# A minibinder against NrdR, mutation by mutation

The binder covers a mostly helical surface of the transcriptional repressor NrdR from Psychrobacter, with nonpolar and charged side chains and adjoining loops. The binder itself has 71 residues and three helices. Structures and binding effects alike are computed rather than measured.

Target sequence: MQCPYCNADDTKVIDSRLAAEGAQVRRRRQCNQCQERFTTFEVVEVVMPRIIKSNGRIEPYDSQKLKRSIQLPLQKRPVTLDEQEAMISRIEKRIRQLGEREISSKGLGEVVMSELKELDDVAYVRFASVYRDFQDIEAFRQELQNIRPVDEQ

Starting binder sequence: ETARERKEEQERLIEMLIEELERELEEVEARGDSRANRRRARKLRKGIRILRIRLEESLPESETKLVMEMD

Structure prediction before any mutation:
């Protein structure tokens, strides 16, 4: 680790502790050349897979694009912002856990649809009808058959 | 333009499906009041309700376009 004061490459770790509830490693370092002390943080690099679009183009994952794509189907639905953010976090976790460098936009859409199905049936149908581009009545009928009936009182 | 065309076509398909499900519901209700018929009727009513909400609360063209951008 290069010293930020004198640019020497001769620095040593003098203390290491977990920080941010275990999410970071905080290290105190000292330069052997200038004796200055400084702090570094080790964080997990969260590498999201790149997105293979239907036209074959590969784009970086864009969390804001995903958020916009989910917020629209959820308009006027009884789903809080906290529930939406929790769903986004679950989606991101699932695609990270695949361990792949790339995921198709179709594969990402399937993950989104599975999470929406558990959250709001109407939002699920809105998203699925556009994303899969339903072209006949039977496609809609099949998706409705997959929706779990609510228990009635 | 293309988003508008897709939206209009899907709305037409949704309307046709609602009519189909309403006919099925009438048939199920005519068969009598069994547990199997009640369960089928509830499923049909839920599907019709979801489709009517989807149709009546259609996303604006610009919002439909944003969902399509994910692809």

Every mutation is in the binder. Each variant is made from the running best, initially the starting design, and compared with it.

## Lysine 46 to arginine, leucine 51 to methionine

These conservative mutations sit in helix 2. The starting design cannot be placed reliably on the target, so its contacts are unknown. Judged against the running best, the pair confers diminished predicted binding. The variant's placement is also uncertain, and it is dropped.

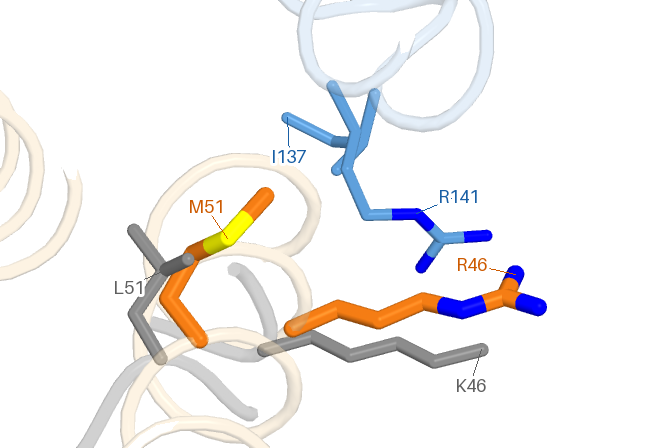
Lysine 46 to arginine and leucine 51 to methionine are overlaid near target Ile137 and Arg141, with old side chains gray, new ones orange and target residues blue. Here and below, any dashes link polar atoms that lie close in one sampled model; some don't hold up in repeat predictions, and the text doesn't count them.

## Lysine 43 to methionine, glutamate 57 to glutamine

This variant neutralizes Lys43 in helix 2 and Glu57 in the following loop. The change seems to hurt in the prediction. No dependable contacts explain why, and neither mutation is kept.

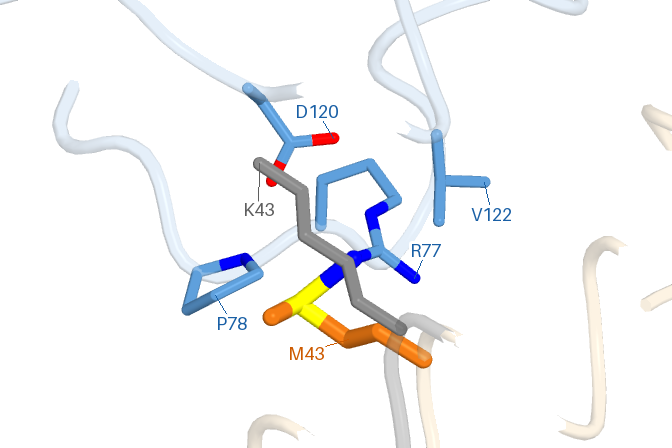
Lysine 43 to methionine is overlaid near target Arg77, Pro78 and Val122.

## Glutamine 10 to threonine

A shorter, branched side chain replaces Gln10 in helix 1. The variant is a worse predicted binder than the running best. Its position on the target is unresolved, and Gln10 stays.

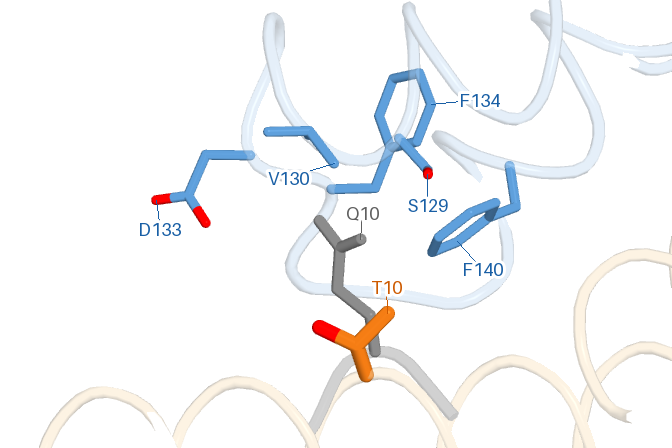
Glutamine 10 to threonine appears beside target Ser129, Asp133 and Phe134.

## Lysine 46 to isoleucine

Here Lys46 in helix 2 becomes nonpolar. Against the running best, this confers diminished modelled binding, with no trustworthy interface to interpret. Lysine is retained.

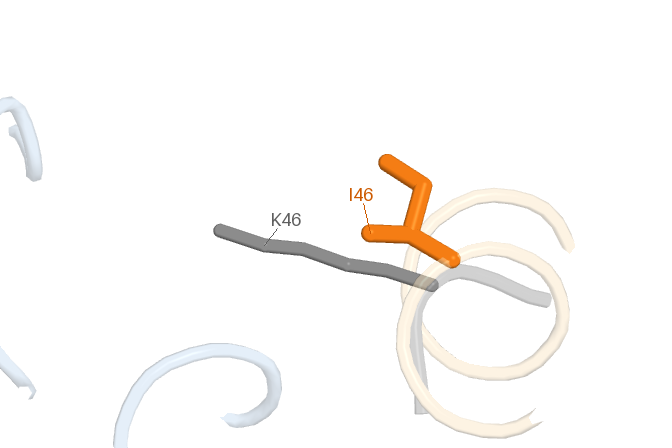
Lysine 46 to isoleucine is overlaid, with no target residue close enough to draw.

## Glutamate 20 to lysine

This mutation reverses a charge in helix 1. It seems to hurt predicted binding and is discarded. Without a reliable placement, the loss cannot be assigned to any particular repulsion.

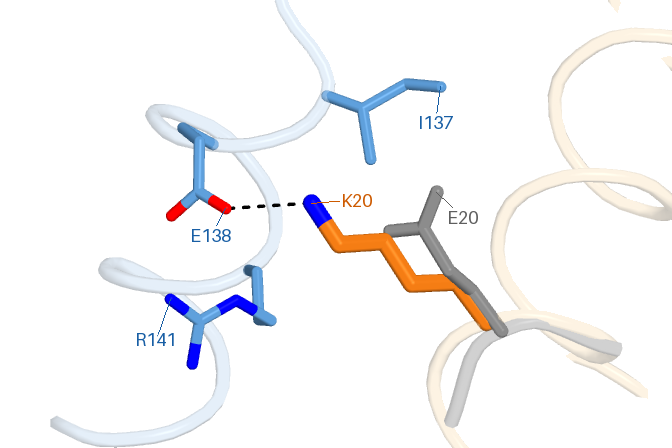
Glutamate 20 to lysine is overlaid near target Ile137, Glu138 and Arg141.

## Leucine 13 to asparagine, methionine 70 to glutamate

Polar side chains replace nonpolar ones in helices 1 and 3. The variant is expected to bind worse than the running best and is set aside. Lost hydrophobic surface may matter, but no contacts establish this.

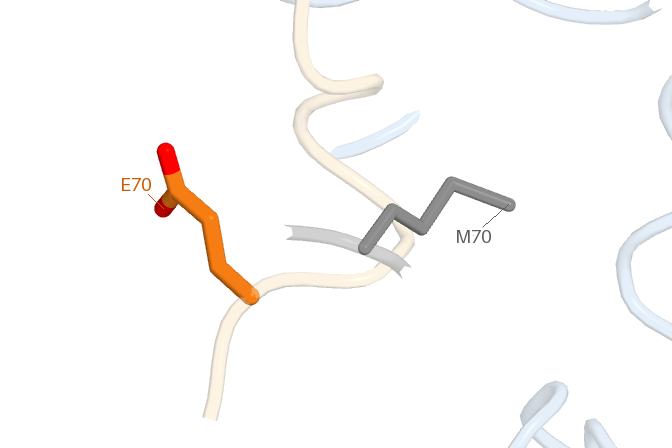
Methionine 70 to glutamate is overlaid, with no target residue nearby.

## Leucine 13 to serine, leucine 66 to lysine

Helices 1 and 3 each trade a leucine for something polar. Together the mutations confer diminished computed binding. The interface remains undefined, and both leucines stay.

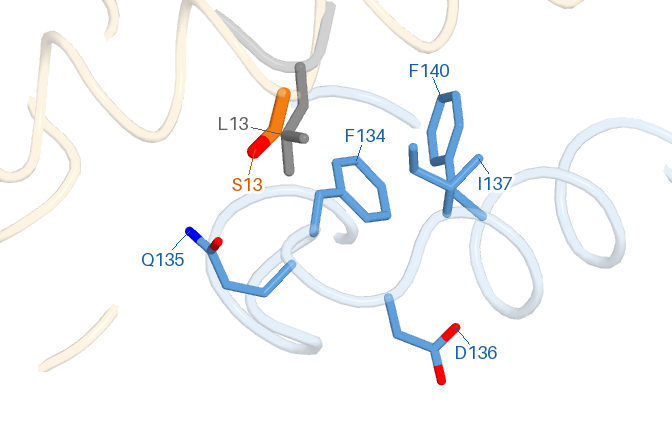
Leucine 13 to serine appears beside target Phe134, Asp136 and Ile137.

## Glutamate 63 to asparagine

A small neutral amide replaces Glu63 in helix 3. The change seems to hurt modelled binding, for reasons the uncertain structure cannot supply. The starting design remains the running best.

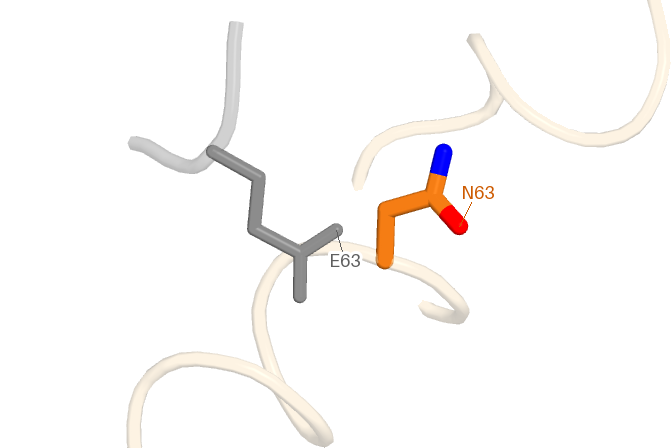
Glutamate 63 to asparagine is overlaid, with no target residue in range.

## Glutamate 9 to lysine, glutamate 63 to phenylalanine

Glu9 in helix 1 becomes positive and Glu63 in helix 3 aromatic; neither has known partners beforehand. The variant is a better predicted binder than the running best, and both mutations carry forward.

The binder now has a well-defined position. Its Phe63 rests against target Leu72, Pro73, Phe127 and Val130, while Lys9 touches and hydrogen-bonds to target Gln135. The ring plausibly covers a hydrophobic patch that suits neither glutamate nor asparagine, although no variant separates its contribution from the lysine's.

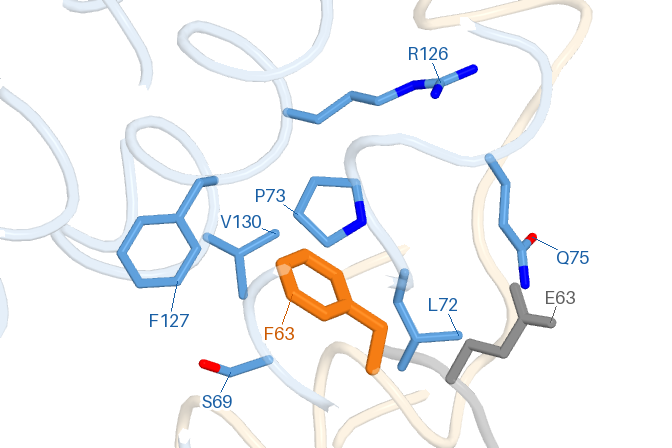
Glutamate 63 to phenylalanine appears among target Leu72, Pro73, Phe127 and Val130.

## Leucine 59 to aspartate, valine 67 to tyrosine

The binder's loop residue Leu59 lies against target Leu72, Pro73 and Arg126, and Val67 in helix 3 meets target Val130 and Tyr131. Judged against the running best, replacing both confers diminished predicted binding.

Asp59 finds no lasting partner, and Tyr67 keeps only Val130. Binder Asp71 also loses its backbone pairing with target Ser54. A carboxylate probably suits the nonpolar patch poorly, and tyrosine may be too bulky, but either could be responsible. Both are dropped.

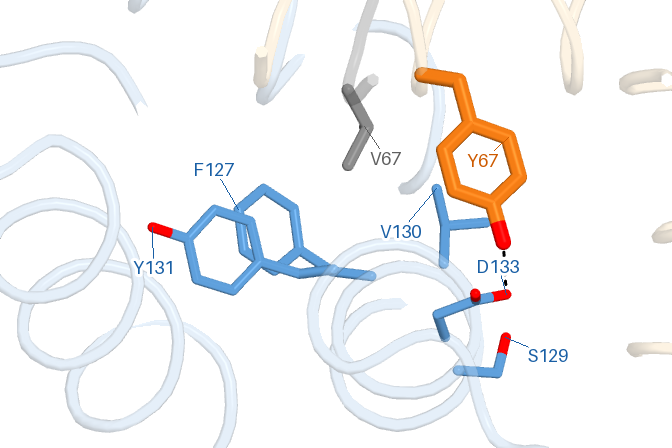
Valine 67 to tyrosine appears beside target Phe127, Val130 and Tyr131.

## Aspartate 71 to glutamine

The binder's terminal residue, Asp71, hydrogen-bonds through its backbone to target Ser54. The change to glutamine seems to help predicted binding greatly, making this the running best.

Gln71 keeps those bonds and adds one from its backbone to target Ser105. It also lies against target Tyr131 and hydrogen-bonds to that residue's backbone. The longer, neutral amide can donate hydrogen bonds as aspartate cannot, which may secure this end of the chain. Helix 2 gains contacts too, Lys46 with target Ile147 and Ile50 with target Asp121 and Leu144, although Phe63 loses target Val130.

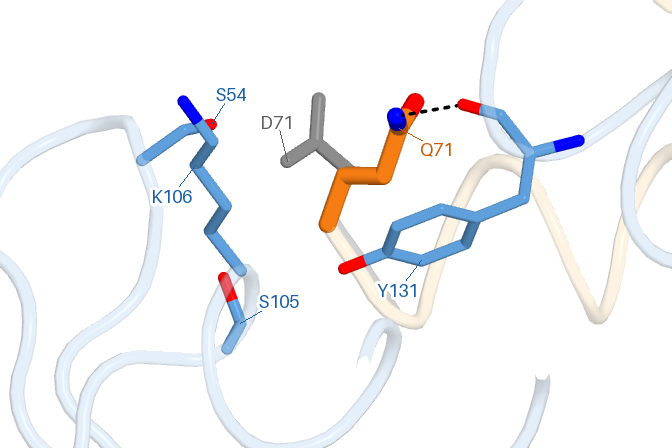
Aspartate 71 to glutamine appears among target Ser54, Ser105 and Tyr131.

## Leucine 17 to arginine, glutamate 24 to isoleucine

In helix 1, Leu17 contacts target Ile137, Phe140 and Arg141, and Glu24 forms a salt bridge with that same arginine. The variant is a far worse predicted binder than the running best and is discarded.

It no longer has a dependable placement. Putting a positive charge near target Arg141 while removing an acidic partner is a likely cause, though the two effects cannot be separated.

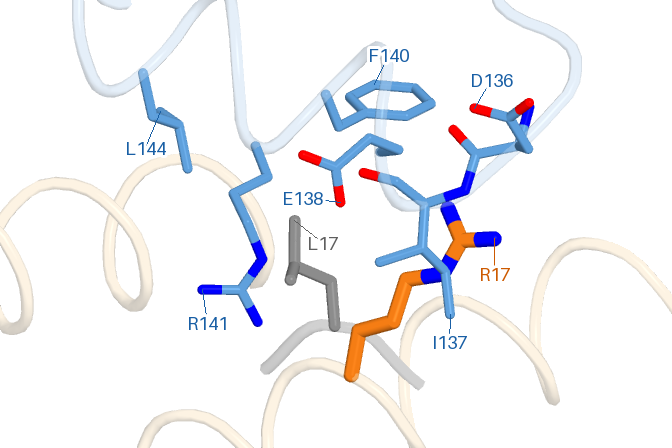
Leucine 17 to arginine is overlaid on the earlier pose near target Ile137, Phe140 and Arg141.

## Isoleucine 14 to glutamine, methionine 70 to leucine

Ile14 in helix 1 touches target Phe140. Met70 in helix 3 touches target Ser69 and Phe127, and its backbone bonds to target Lys53. Mutating both confers essentially no change in computed binding.

Gln14 and Leu70 preserve these contacts, which may explain the tolerance, and Leu70 adds target Lys65. Nearby, binder Gln10 shifts its hydrogen bond from target Ser129 to Asp133. The running best is unchanged.

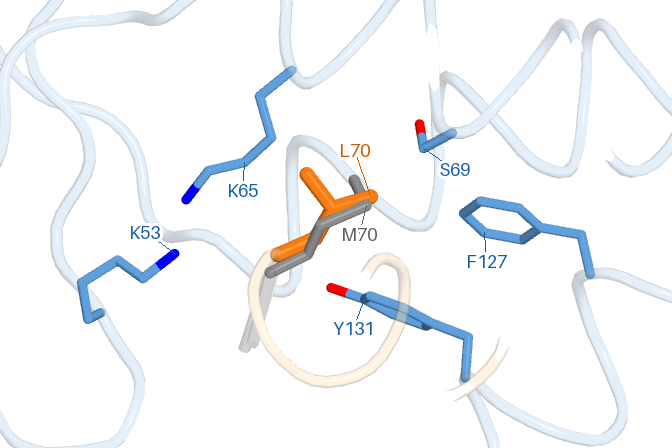
Methionine 70 to leucine appears among target Lys53, Lys65, Ser69 and Phe127.

## Glutamate 24 to aspartate

This mutation shortens Glu24, the helix 1 salt-bridge partner of target Arg141, by one carbon. It seems to hurt modelled binding severely and is not kept.

Asp24 still makes the bridge, so the local contacts do not explain the loss. Binder Ile50 separates from target Asp121 and Leu144, suggesting that the shorter side chain may shift the binder.

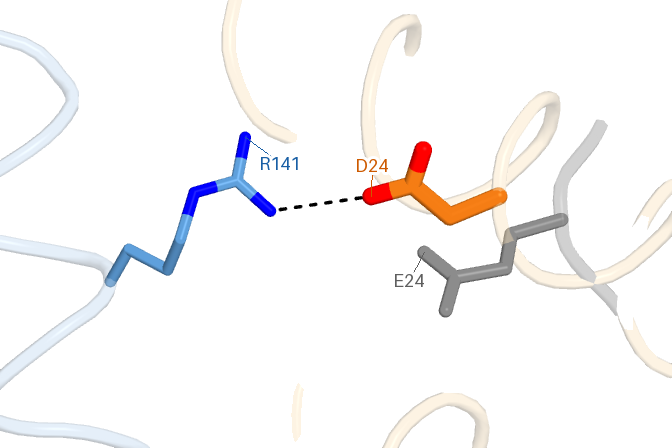
Glutamate 24 to aspartate appears beside target Arg141.

## Arginine 6 to methionine, phenylalanine 63 to serine

Arg6 in helix 1 forms a salt bridge with target Asp133 and bonds to the backbone of target Val130. Phe63 in helix 3 covers target Leu72, Pro73, Arg126 and Phe127. The variant is expected to bind far worse than the running best.

Its placement becomes uncertain, and it is dropped. Methionine cannot form the salt bridge, and serine offers little nonpolar surface; either loss, or both, could account for the result.

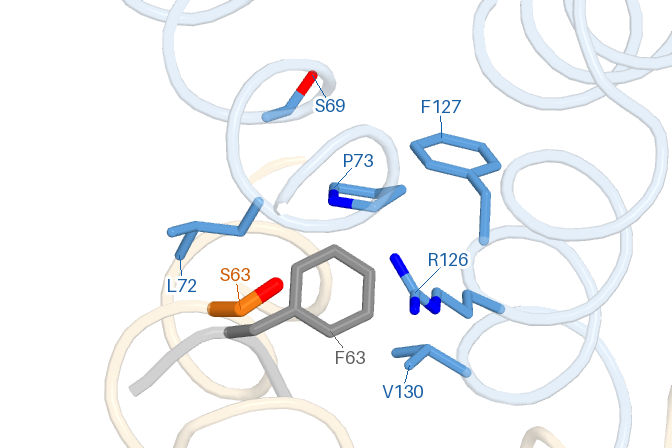
Phenylalanine 63 to serine appears among target Leu72, Pro73, Arg126 and Phe127.

## Glutamate 20 to glutamine

Glu20 in helix 1 touches target Ile137 and forms a salt bridge with target Arg141. Against the running best, neutralizing it confers no appreciable change in predicted binding.

Gln20 keeps the Ile137 contact and hydrogen-bonds to Arg141. A neutral partner may suffice while binder Glu24 supplies a negative charge. Glu20 stays.

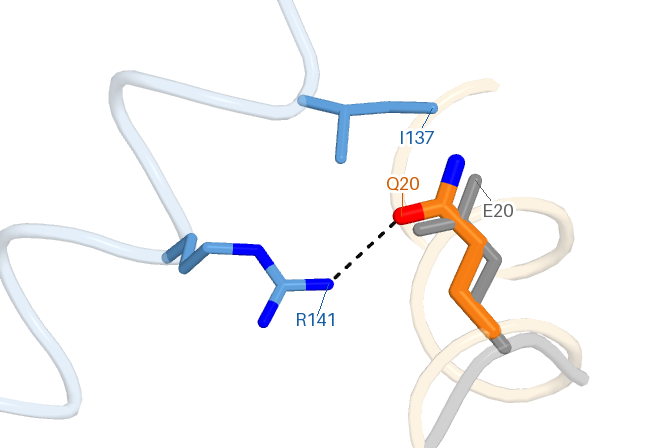
Glutamate 20 to glutamine appears beside target Ile137 and Arg141.

## Methionine 70 to isoleucine

Isoleucine replaces Met70, which lies in helix 3 against target Ser69 and Phe127. The change seems to hurt computed binding greatly, and methionine is retained.

Ile70 keeps Phe127 and the backbone bond to target Lys53 but exchanges Ser69 for target Tyr131. Elsewhere, binder Arg6 loses its bond to target Val130, and Ile50 loses target Leu144. Since leucine is tolerated here, at least alongside Gln14, the problem may be isoleucine's branching next to the backbone.

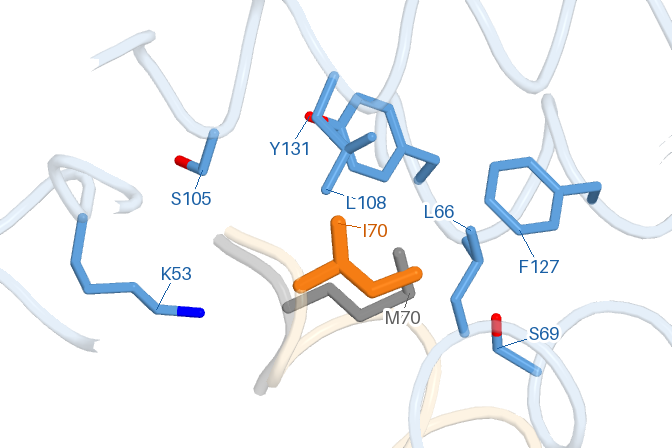
Methionine 70 to isoleucine appears among target Lys53, Ser69, Phe127 and Tyr131.

## Arginine 54 to valine

Arg54 in helix 2 lies against target Arg126 and hydrogen-bonds to target Ser129. The valine variant is a better predicted binder than the running best and replaces it.

Val54 gives up that bond but contacts target Val125 as well as Arg126. A compact nonpolar residue probably suits this spot and avoids pairing positive charges. Binder Gln10 also moves its hydrogen bond from target Ser129 to Asp133, and Lys9 loses its bond to target Gln135.

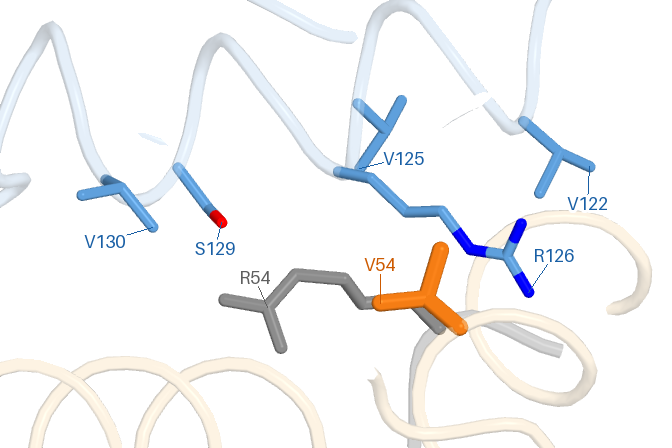
Arginine 54 to valine appears beside target Val125, Arg126 and Ser129.

## The resulting design

The overall best carries glutamate 9 to lysine, arginine 54 to valine, glutamate 63 to phenylalanine and aspartate 71 to glutamine. It is predicted to bind far better than the start, with a confidently modelled interface.

Final binder sequence: ETARERKEKQERLIEMLIEELERELEEVEARGDSRANRRRARKLRKGIRILRIVLEESLPESFTKLVMEMQ

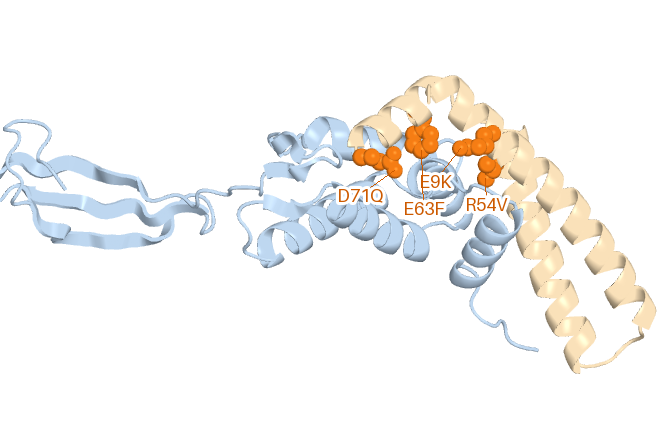
The whole complex shows the target in pale blue and the binder in pale orange, with side chains that differ from the start as orange spheres.

## What this target wants from a binder

The predictions favor broad nonpolar coverage. Binder Leu59, an aromatic residue at 63 and Val67 cover the patch formed by target Leu72, Pro73, Phe127 and Val130. Binder Ile50 and a small hydrophobic residue at 54 meet target Val125, while binder Leu13, Leu17 and Leu51 cover the helix bearing target Ile137, Phe140 and Leu144. Binder position 70 favors methionine and appears to accept leucine.

Around these patches, the predictions favor polar side chains with sufficient reach: Arg6 and Lys9 toward target Asp133, Glu24 toward target Arg141, and Gln71 toward the backbone of target Tyr131. Binder position 20 accepts glutamate or glutamine.

The clearest things to avoid in the binder are aspartate at 24 and isoleucine at 70, both seemingly conservative mutations with large predicted costs. Evidence from paired mutations also argues, less directly, against arginine at 17, aspartate at 59, serine at 63 and tyrosine at 67.